Designing a minibinder against an Rv2179c-like exoribonuclease domain

A tryptophan in a loop of the target is the landmark of this site, which also offers a methionine, a tyrosine and several acidic side chains. The target is a 3'-5' exoribonuclease Rv2179c-like domain-containing protein, and the binder is a helical miniprotein of 63 residues.

Target sequence, possibly one domain of the protein: MKYFYDTEFLEDGHTIDLISIGIVAEDGREYYAVNMEADWDRIQQHGWLRENVLPHLYAHGPREQVWQTREQIRTGVHRFLTKTPDTQLWAWFGAYDHVVLAQLFGPMIQLPHGIPMYTNDVRSLVDFTGITELPKQGGTAHDALEDARHVKVMHDYIGRALFAREHVGVVSIRAAVGVEKP

Starting binder: RRNRRGLRPGDLDPDERATYEELERQFLAKYGDTPSIRRFIRFRLYQLTFDEFVDFFRRMIAR

Predicted starting complex, target first:
């Protein structure tokens, strides 16, 4: 089953650490968590994160349920991703997202059975298909769950556009529209 | 005022401080006494009004 995800994180060119994770499964299940163990002192001093990420951490409820320890996120993400067989991970500009996800479990070689060692990148689908006119995100940017929902929207749109091109001779139009990650 | 944000532990009056220390003790007992968890408590105090802080941590402890 395909799982679409996004993360918000603190990185400094040397290390990267989770702030929040959002995951959307093909079956409509959603997962969202905020890492209570993040370096909130450094995050609050980070002008861009303070202005663009912190305001949106509460978008999926001010409820205490979103705030979790690293161990709780590890267990929850593992359970969510392995509920179904043949798990595929999908992200948008997903190189750092994959590192952040994998680090929940330690070194890459310690990933649990059923969690892939790679993430598929919708950005690579754009290059391979030439389908560049993607749906614009209508929700809040830099919200991990909203951004994960939009990864699925883009992925599904590319699939439909590719099918239409193969069956009706649709002219491929390259255009730069709302295809970015911070 | 009780509706202000940006609070630090040193800003609390004696009654607020007693409430803060009790919630901190209960939270650390449930979630672990580590530097990262202590940092989280200070972060939430800073982000919230004191009444919101009390409500949030009571719910977290009850969870």
């Amino acid at each position: 089953m395909k799982y679409f995800y996004d993360t918000e994180f603190l990185e400094d060119g040397h290390t990267i650490d989770l702030i929040s994770i959002g995951i959307v499964a093909e079956d409509g299940r959603e997962y969202y968590a905020v890492n209570m163990e993040a370096d909130w002192d450094r995050i609050q001093q980070h002008g861009w994160l303070r202005e663009n990420v912190l305001p949106h951490l509460y978008a999926h409820g001010p409820r205490e349920q979103v705030w979790q320890t690293r161990e709780q996120i590890r267990t929850g993400v593992h359970r969510f991703l392995t509920k179904t067989p043949d798990t595929q991970l999908w992200a948008w500009f997903g190189a750092y997202d994959h590192v952040v996800l994998a680090q929940l479990f330690g070194p890459m070689i310690q990933l649990p059975h059923g969690i892939p060692m790679y993430t598929n990148d919708v950005r690579s689908l754009v290059d391979f298909t030439g389908i560049t006119e993607l749906p614009k995100q209508g929700g809040t940017a830099h919200d991990a769950l909203e951004d994960a929902r939009h990864v699925k929207v883009m992925h599904d749109y590319i699939g439909r556009a590719l099918f239409a091109r193969e069956h009706v001779g649709v002219v491929s139009i390259r255009a730069a529209v709302g295809v970015e990650k911070p | 005022r009780r509706n202000r944000r940006g609070l630090r532990p040193g800003d609390l009056d004696p009654d607020e401080r007693a409430t803060y220390e009790e919630l901190e003790r209960q939270f650390l007992a449930k979630y672990g006494d580590t530097p990262s968890i202590r940092r989280f408590i200070r972060f939430r105090l800073y982000q919230l009004t004191f009444d919101e802080f009390v409500d949030f941590f009571r719910r977290m402890i009850a969870r």

All structures and shifts in binding here come from computation, not measurement. At the start, binder F40, F43, R44 and F56 lie against the tryptophan, target W67. Each candidate is built on the current lead, the best design so far, and compared with it.

(1) With S36W and R39K, the predicted interaction loses much of its strength. Both changes are in helix 2, where binder S36 hydrogen-bonds to target E37, and binder R39 to the backbone of target E37 and A38. The candidate cannot be placed reliably, so its contacts offer no explanation.

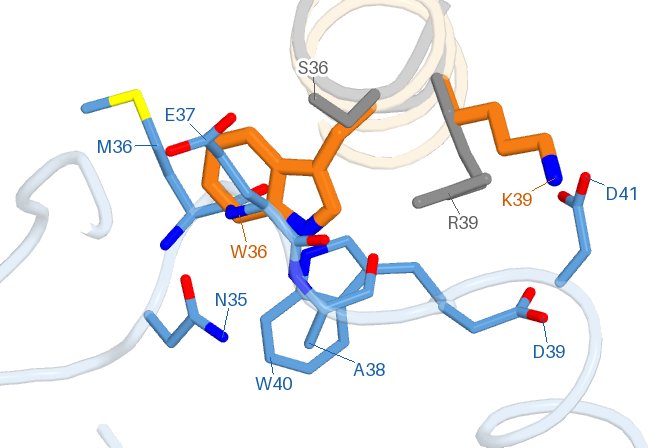
S36W and R39K overlaid on the earlier pose near target E37, A38 and D39, with old side chains gray, new ones orange and target residues blue. Here and below, any dashes link polar atoms that lie close in one sampled model; a bond that most other predictions lack is treated as absent in the text.

(2) Modelled with the target, the F27H and R42V candidate appears a far weaker binder. F27 in helix 1 covers target M36, and R42 in helix 2 forms a salt bridge with target D41. No dependable complex emerges, but losing either the greasy ring or the charge could be costly.

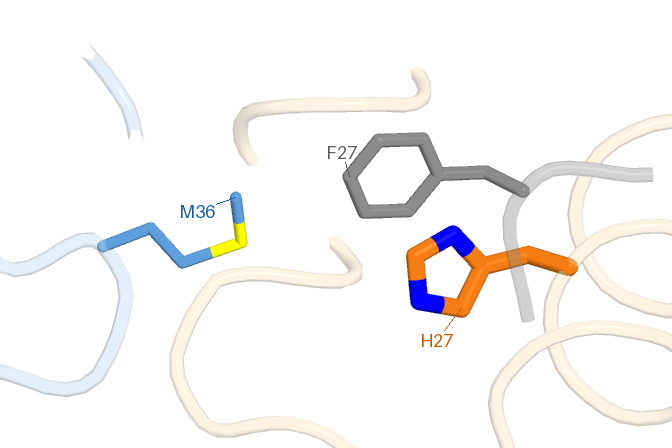
F27H overlaid on the earlier pose beside target M36.

(3) For R39K with F40H, the prediction is a large loss of affinity. Binder F40 rests against target M36 and W67, a nonpolar patch that may suit the smaller, polar histidine poorly. The new arrangement is uncertain, and neither change is tested alone.

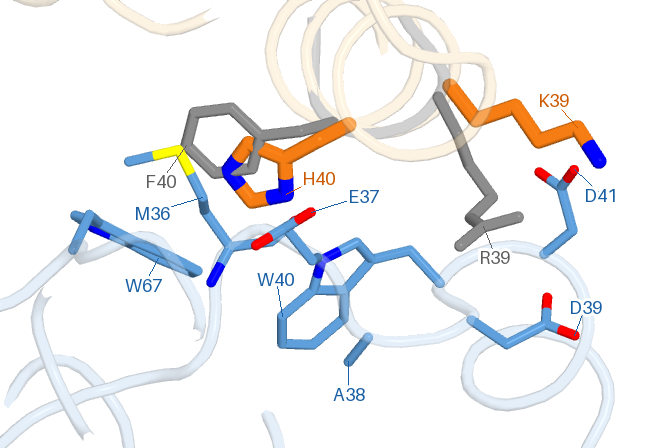
R39K and F40H overlaid on the earlier pose near target M36, D39 and W67.

(4) The computed verdict on S36R with R44L is reduced binding. Binder R36 gains a salt bridge to target D17 and bonds to the backbone of target E37, but binder R39 loses its backbone hydrogen bonds. L44 gives up the arginine's hydrogen bond to target Y58 and only grazes W67. The new charge pair apparently does not repay these losses.

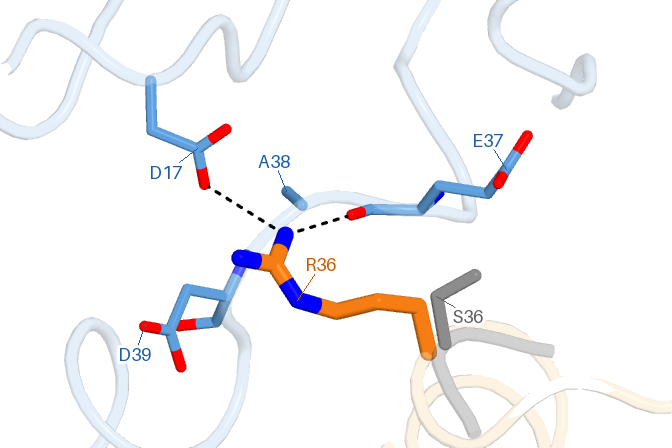
S36R with target D17, E37, A38 and D39.

(5) Next come R39M and Y46F, which are expected to diminish binding greatly. Methionine cannot supply the hydrogen bonds that binder R39 donates to the target backbone, whereas binder Y46 hardly reaches target Q44. Position 39 is the likelier cause, though there is no trustworthy pose to check.

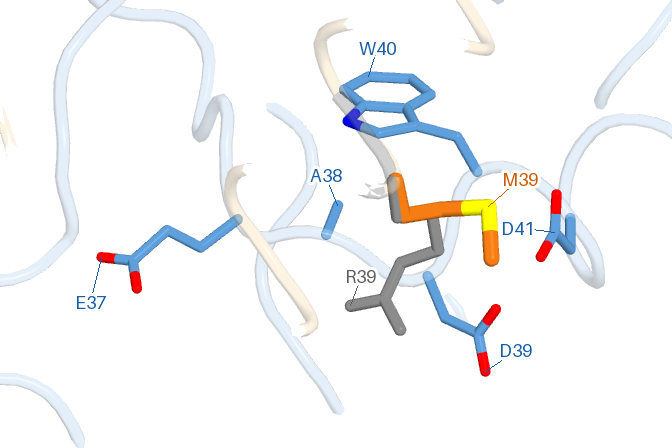
R39M overlaid on the earlier pose near target E37, A38, D39 and D41.

(6) With R44Y and M60L, the modelled interaction loses strength against the current lead, still the starting design. Binder Y44 keeps contact with target W67 but not Y58, while L60 in helix 3 meets target E64 as methionine does. Binder R42 loses its bridge to target D41, and binder F43 leaves W67, suggesting that the new ring disturbs its neighbours.

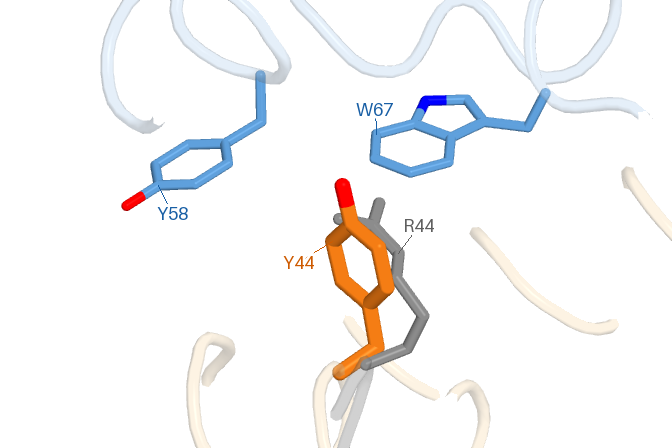
R44Y with target Y58 and W67.

(7) The R44M and M60L candidate appears in the model to be a stronger binder, and it becomes the current lead. M44 also keeps target W67 and drops Y58, L60 stays on target E64, and binder Y31 moves from target M36 to T69. Only position 44 differs from the previous candidate, so methionine is favored over tyrosine there, perhaps because a flexible chain lets binder R42 and F43 keep their contacts.

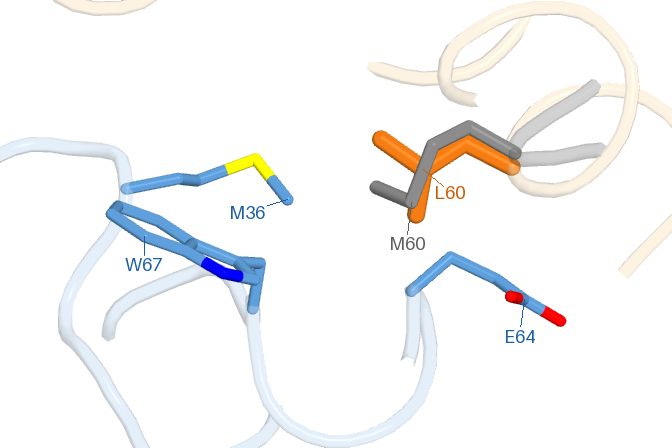
M60L with target M36, E64 and W67.

(8) For M44F, the prediction is a loss of affinity. Phenylalanine touches target Y58 as well as W67, yet the same contacts vanish as with tyrosine: binder R42 with target D41, and binder F43 with target W67. A rigid ring here seems to gain local packing at the expense of the rest of helix 2.

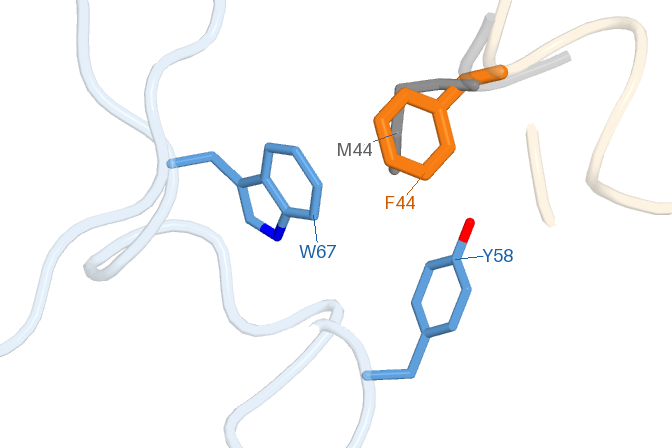
M44F with target Y58 and W67.

(9) The computed verdict on Y31F is essentially unchanged binding. This helix 1 ring still meets target T69 and now also M36. The hydroxyl seems to matter little, and the current lead keeps Y31.

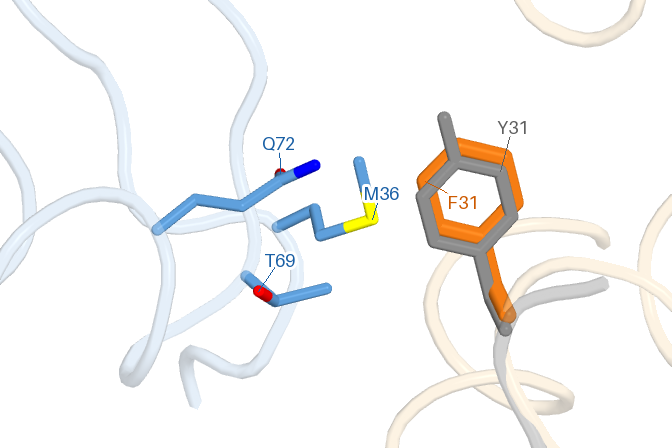
Y31F with target M36, T69 and Q72.

(10) Now consider M44Q with Y46S, which are predicted to enhance binding and are both carried forward. Binder Q44 trades contact with target W67 for packing and a hydrogen bond with target Y58, which binder L48 now touches too. S46, like the tyrosine it replaces, only brushes target Q44. A slim polar chain plausibly suits the tyrosine of the target, but the two changes are not separated. Meanwhile, binder I37 slips away from target M36 and E37.

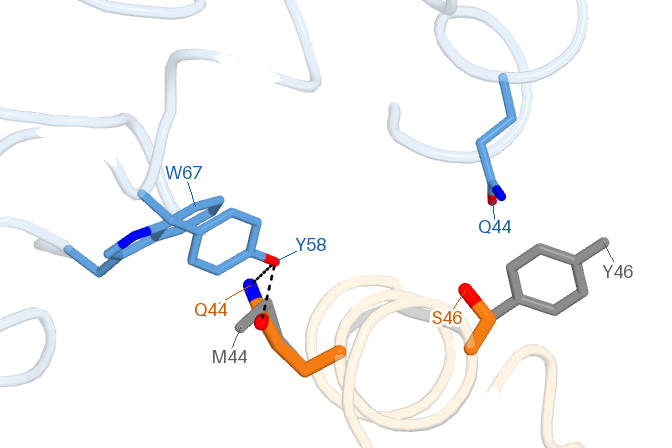
M44Q and Y46S with target Q44, Y58 and W67.

(11) With R39Y and F40I, the predicted interaction is far weaker. In the current lead, R39 pairs with target D39, and F40 spans target M36 and W67. The candidate has no reliable placement; the lost charge, the lost ring at position 40, or both may be responsible.

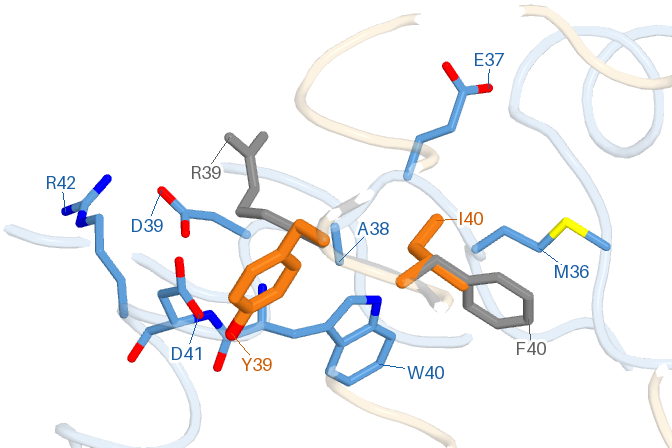
R39Y and F40I overlaid on the earlier pose near target M36, D39 and D41.

(12) Modelled in the complex, S36A seems to bind about as well as the current lead and is not adopted. By now binder S36 rests on target E37 without a hydrogen bond, and alanine does the same.

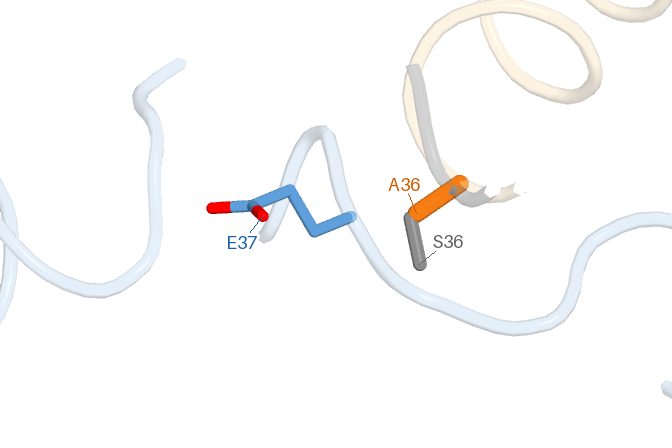
S36A beside target E37.

(13) For F43P with E52D, the predicted outcome is a large drop in affinity. Binder F43 nestles among target W40, Q44, L54 and W67, while E52 in helix 3 scarcely meets target R63. Proline removes the ring and tends to break helices, making it the likelier cause, although the new complex is too uncertain to confirm this.

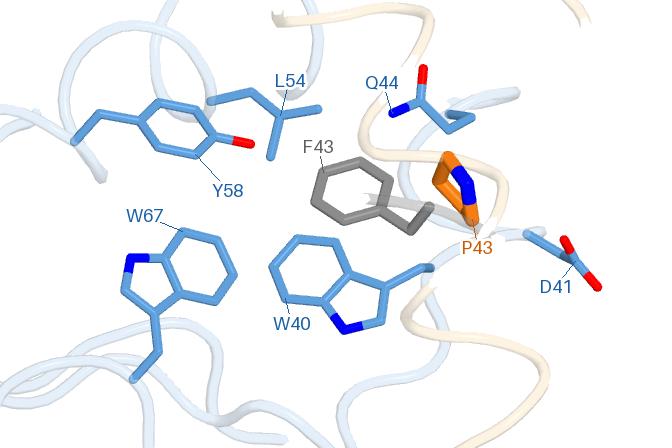
F43P with target W40, Q44, L54 and W67.

(14) The computed verdict on F56D is reduced binding. F56 in helix 3 lies across target R63, E64 and W67. Aspartate forms a salt bridge with target R63 but abandons the other two, so broad aromatic packing appears worth more here than a charge pair.

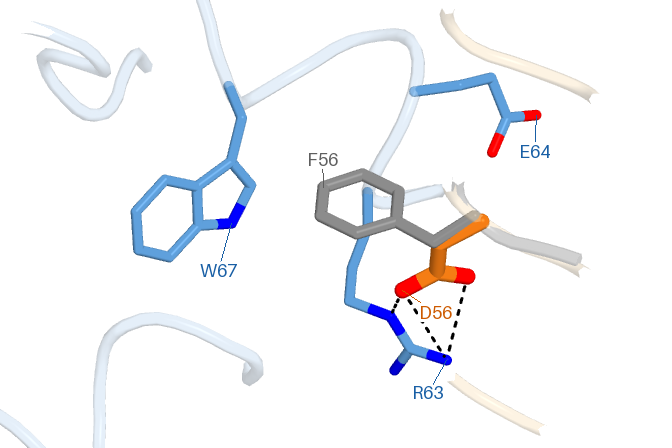
F56D with target R63, E64 and W67.

(15) The next change, I37M, is expected to enhance binding and joins the current lead. Binder I37 in helix 2 makes only glancing contact with target E37, whereas methionine settles against both target M36 and E37. The longer, unbranched chain probably reaches across a gap that isoleucine leaves open.

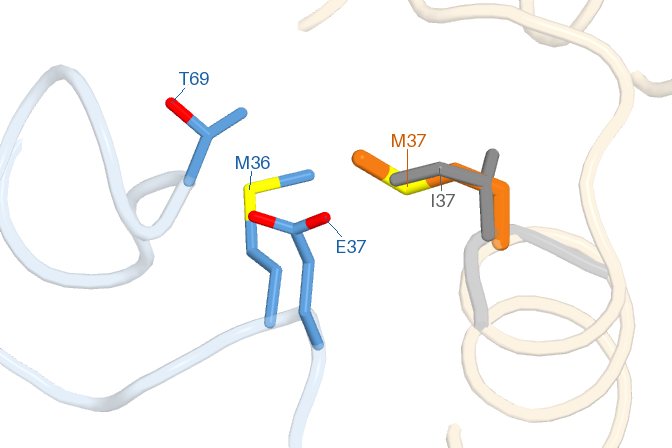
I37M with target M36, E37 and T69.

(16) With F40I and Q44W, the modelled interaction weakens sharply. The changes remove the binder's ring on target M36 and W67 and its amide bonded to target Y58. No credible pose results, but the outcome agrees with earlier candidates that replace F40 or put a ring at position 44.

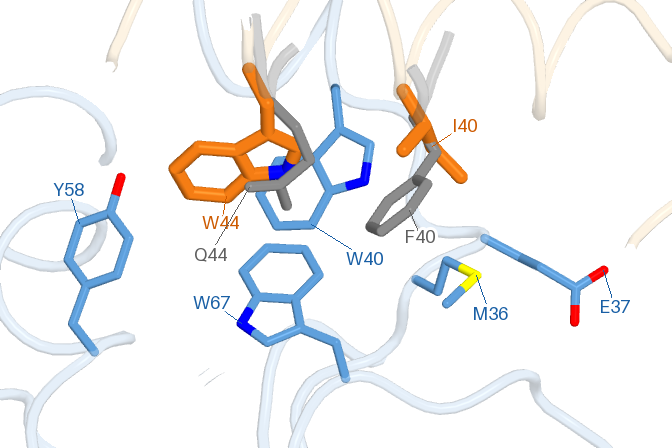
F40I and Q44W overlaid on the earlier pose near target M36, Y58 and W67.

(17) S36A, now beside binder M37, again looks no different in predicted binding. Either small side chain leans on target E37, and serine stays.

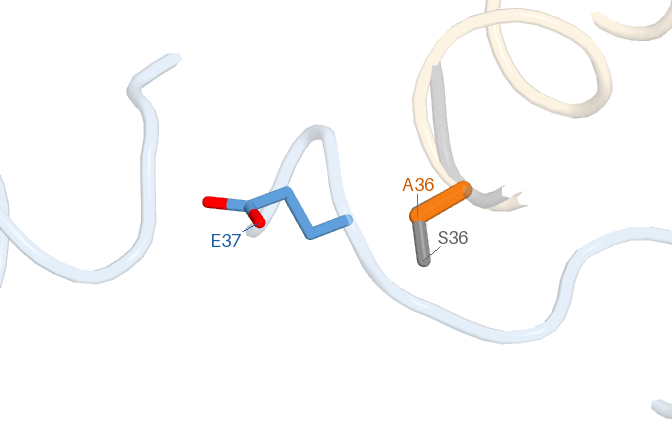
S36A next to target E37.

(18) For F40M with R63V, the prediction is a loss of affinity. Binder M40 keeps target M36 but exchanges target W67 for W40. The binder's terminal R63 hydrogen-bonds to target Q72 and the backbone of target E64 and W67, whereas valine merely skims E64. Either loss could explain the result.

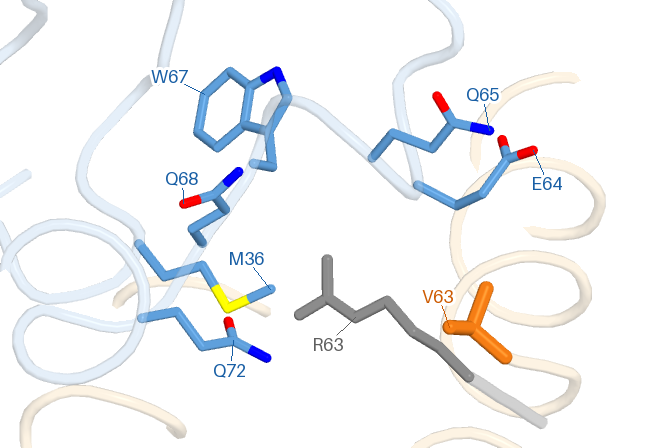
R63V with target E64, W67 and Q72.

The best design overall is candidate 15, which carries I37M, R44Q, Y46S and M60L. It is predicted to bind far better than the start, and its interface is modelled with confidence.

Final binder: RRNRRGLRPGDLDPDERATYEELERQFLAKYGDTPSMRRFIRFQLSQLTFDEFVDFFRRLIAR

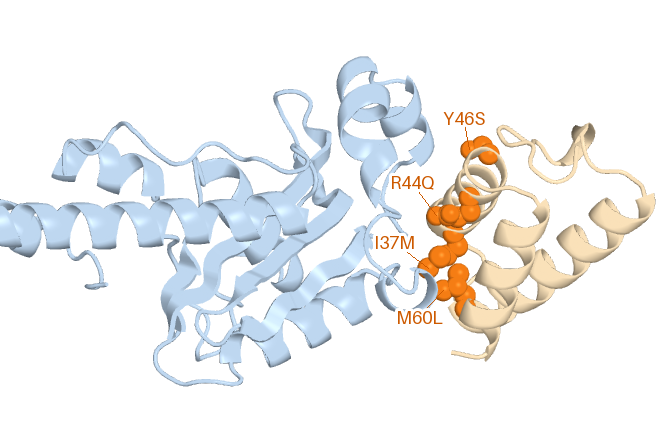
The final complex, with the target pale blue, the binder pale orange and side chains that differ from the start as orange spheres.

The predictions favor an aromatic core of binder F40, F43 and F56 around target W67, though only F56 is tested alone. They also favor keeping the surrounding arginines: binder R39 and R42 opposite target D39 and D41, and binder R63 on the target's backbone and Q72. That evidence comes entirely from paired changes.

At binder position 37, methionine is preferred to isoleucine for reaching target M36 and E37. Position 44 does best with a slim, flexible chain, especially glutamine bonded to target Y58, accompanied by S46, which in the final model hydrogen-bonds to target Q44. Binder position 31 tolerates phenylalanine, and position 36 alanine. The predictions argue against rings at position 44, against proline in place of F43, and against buying a new salt bridge with established packing or hydrogen bonds.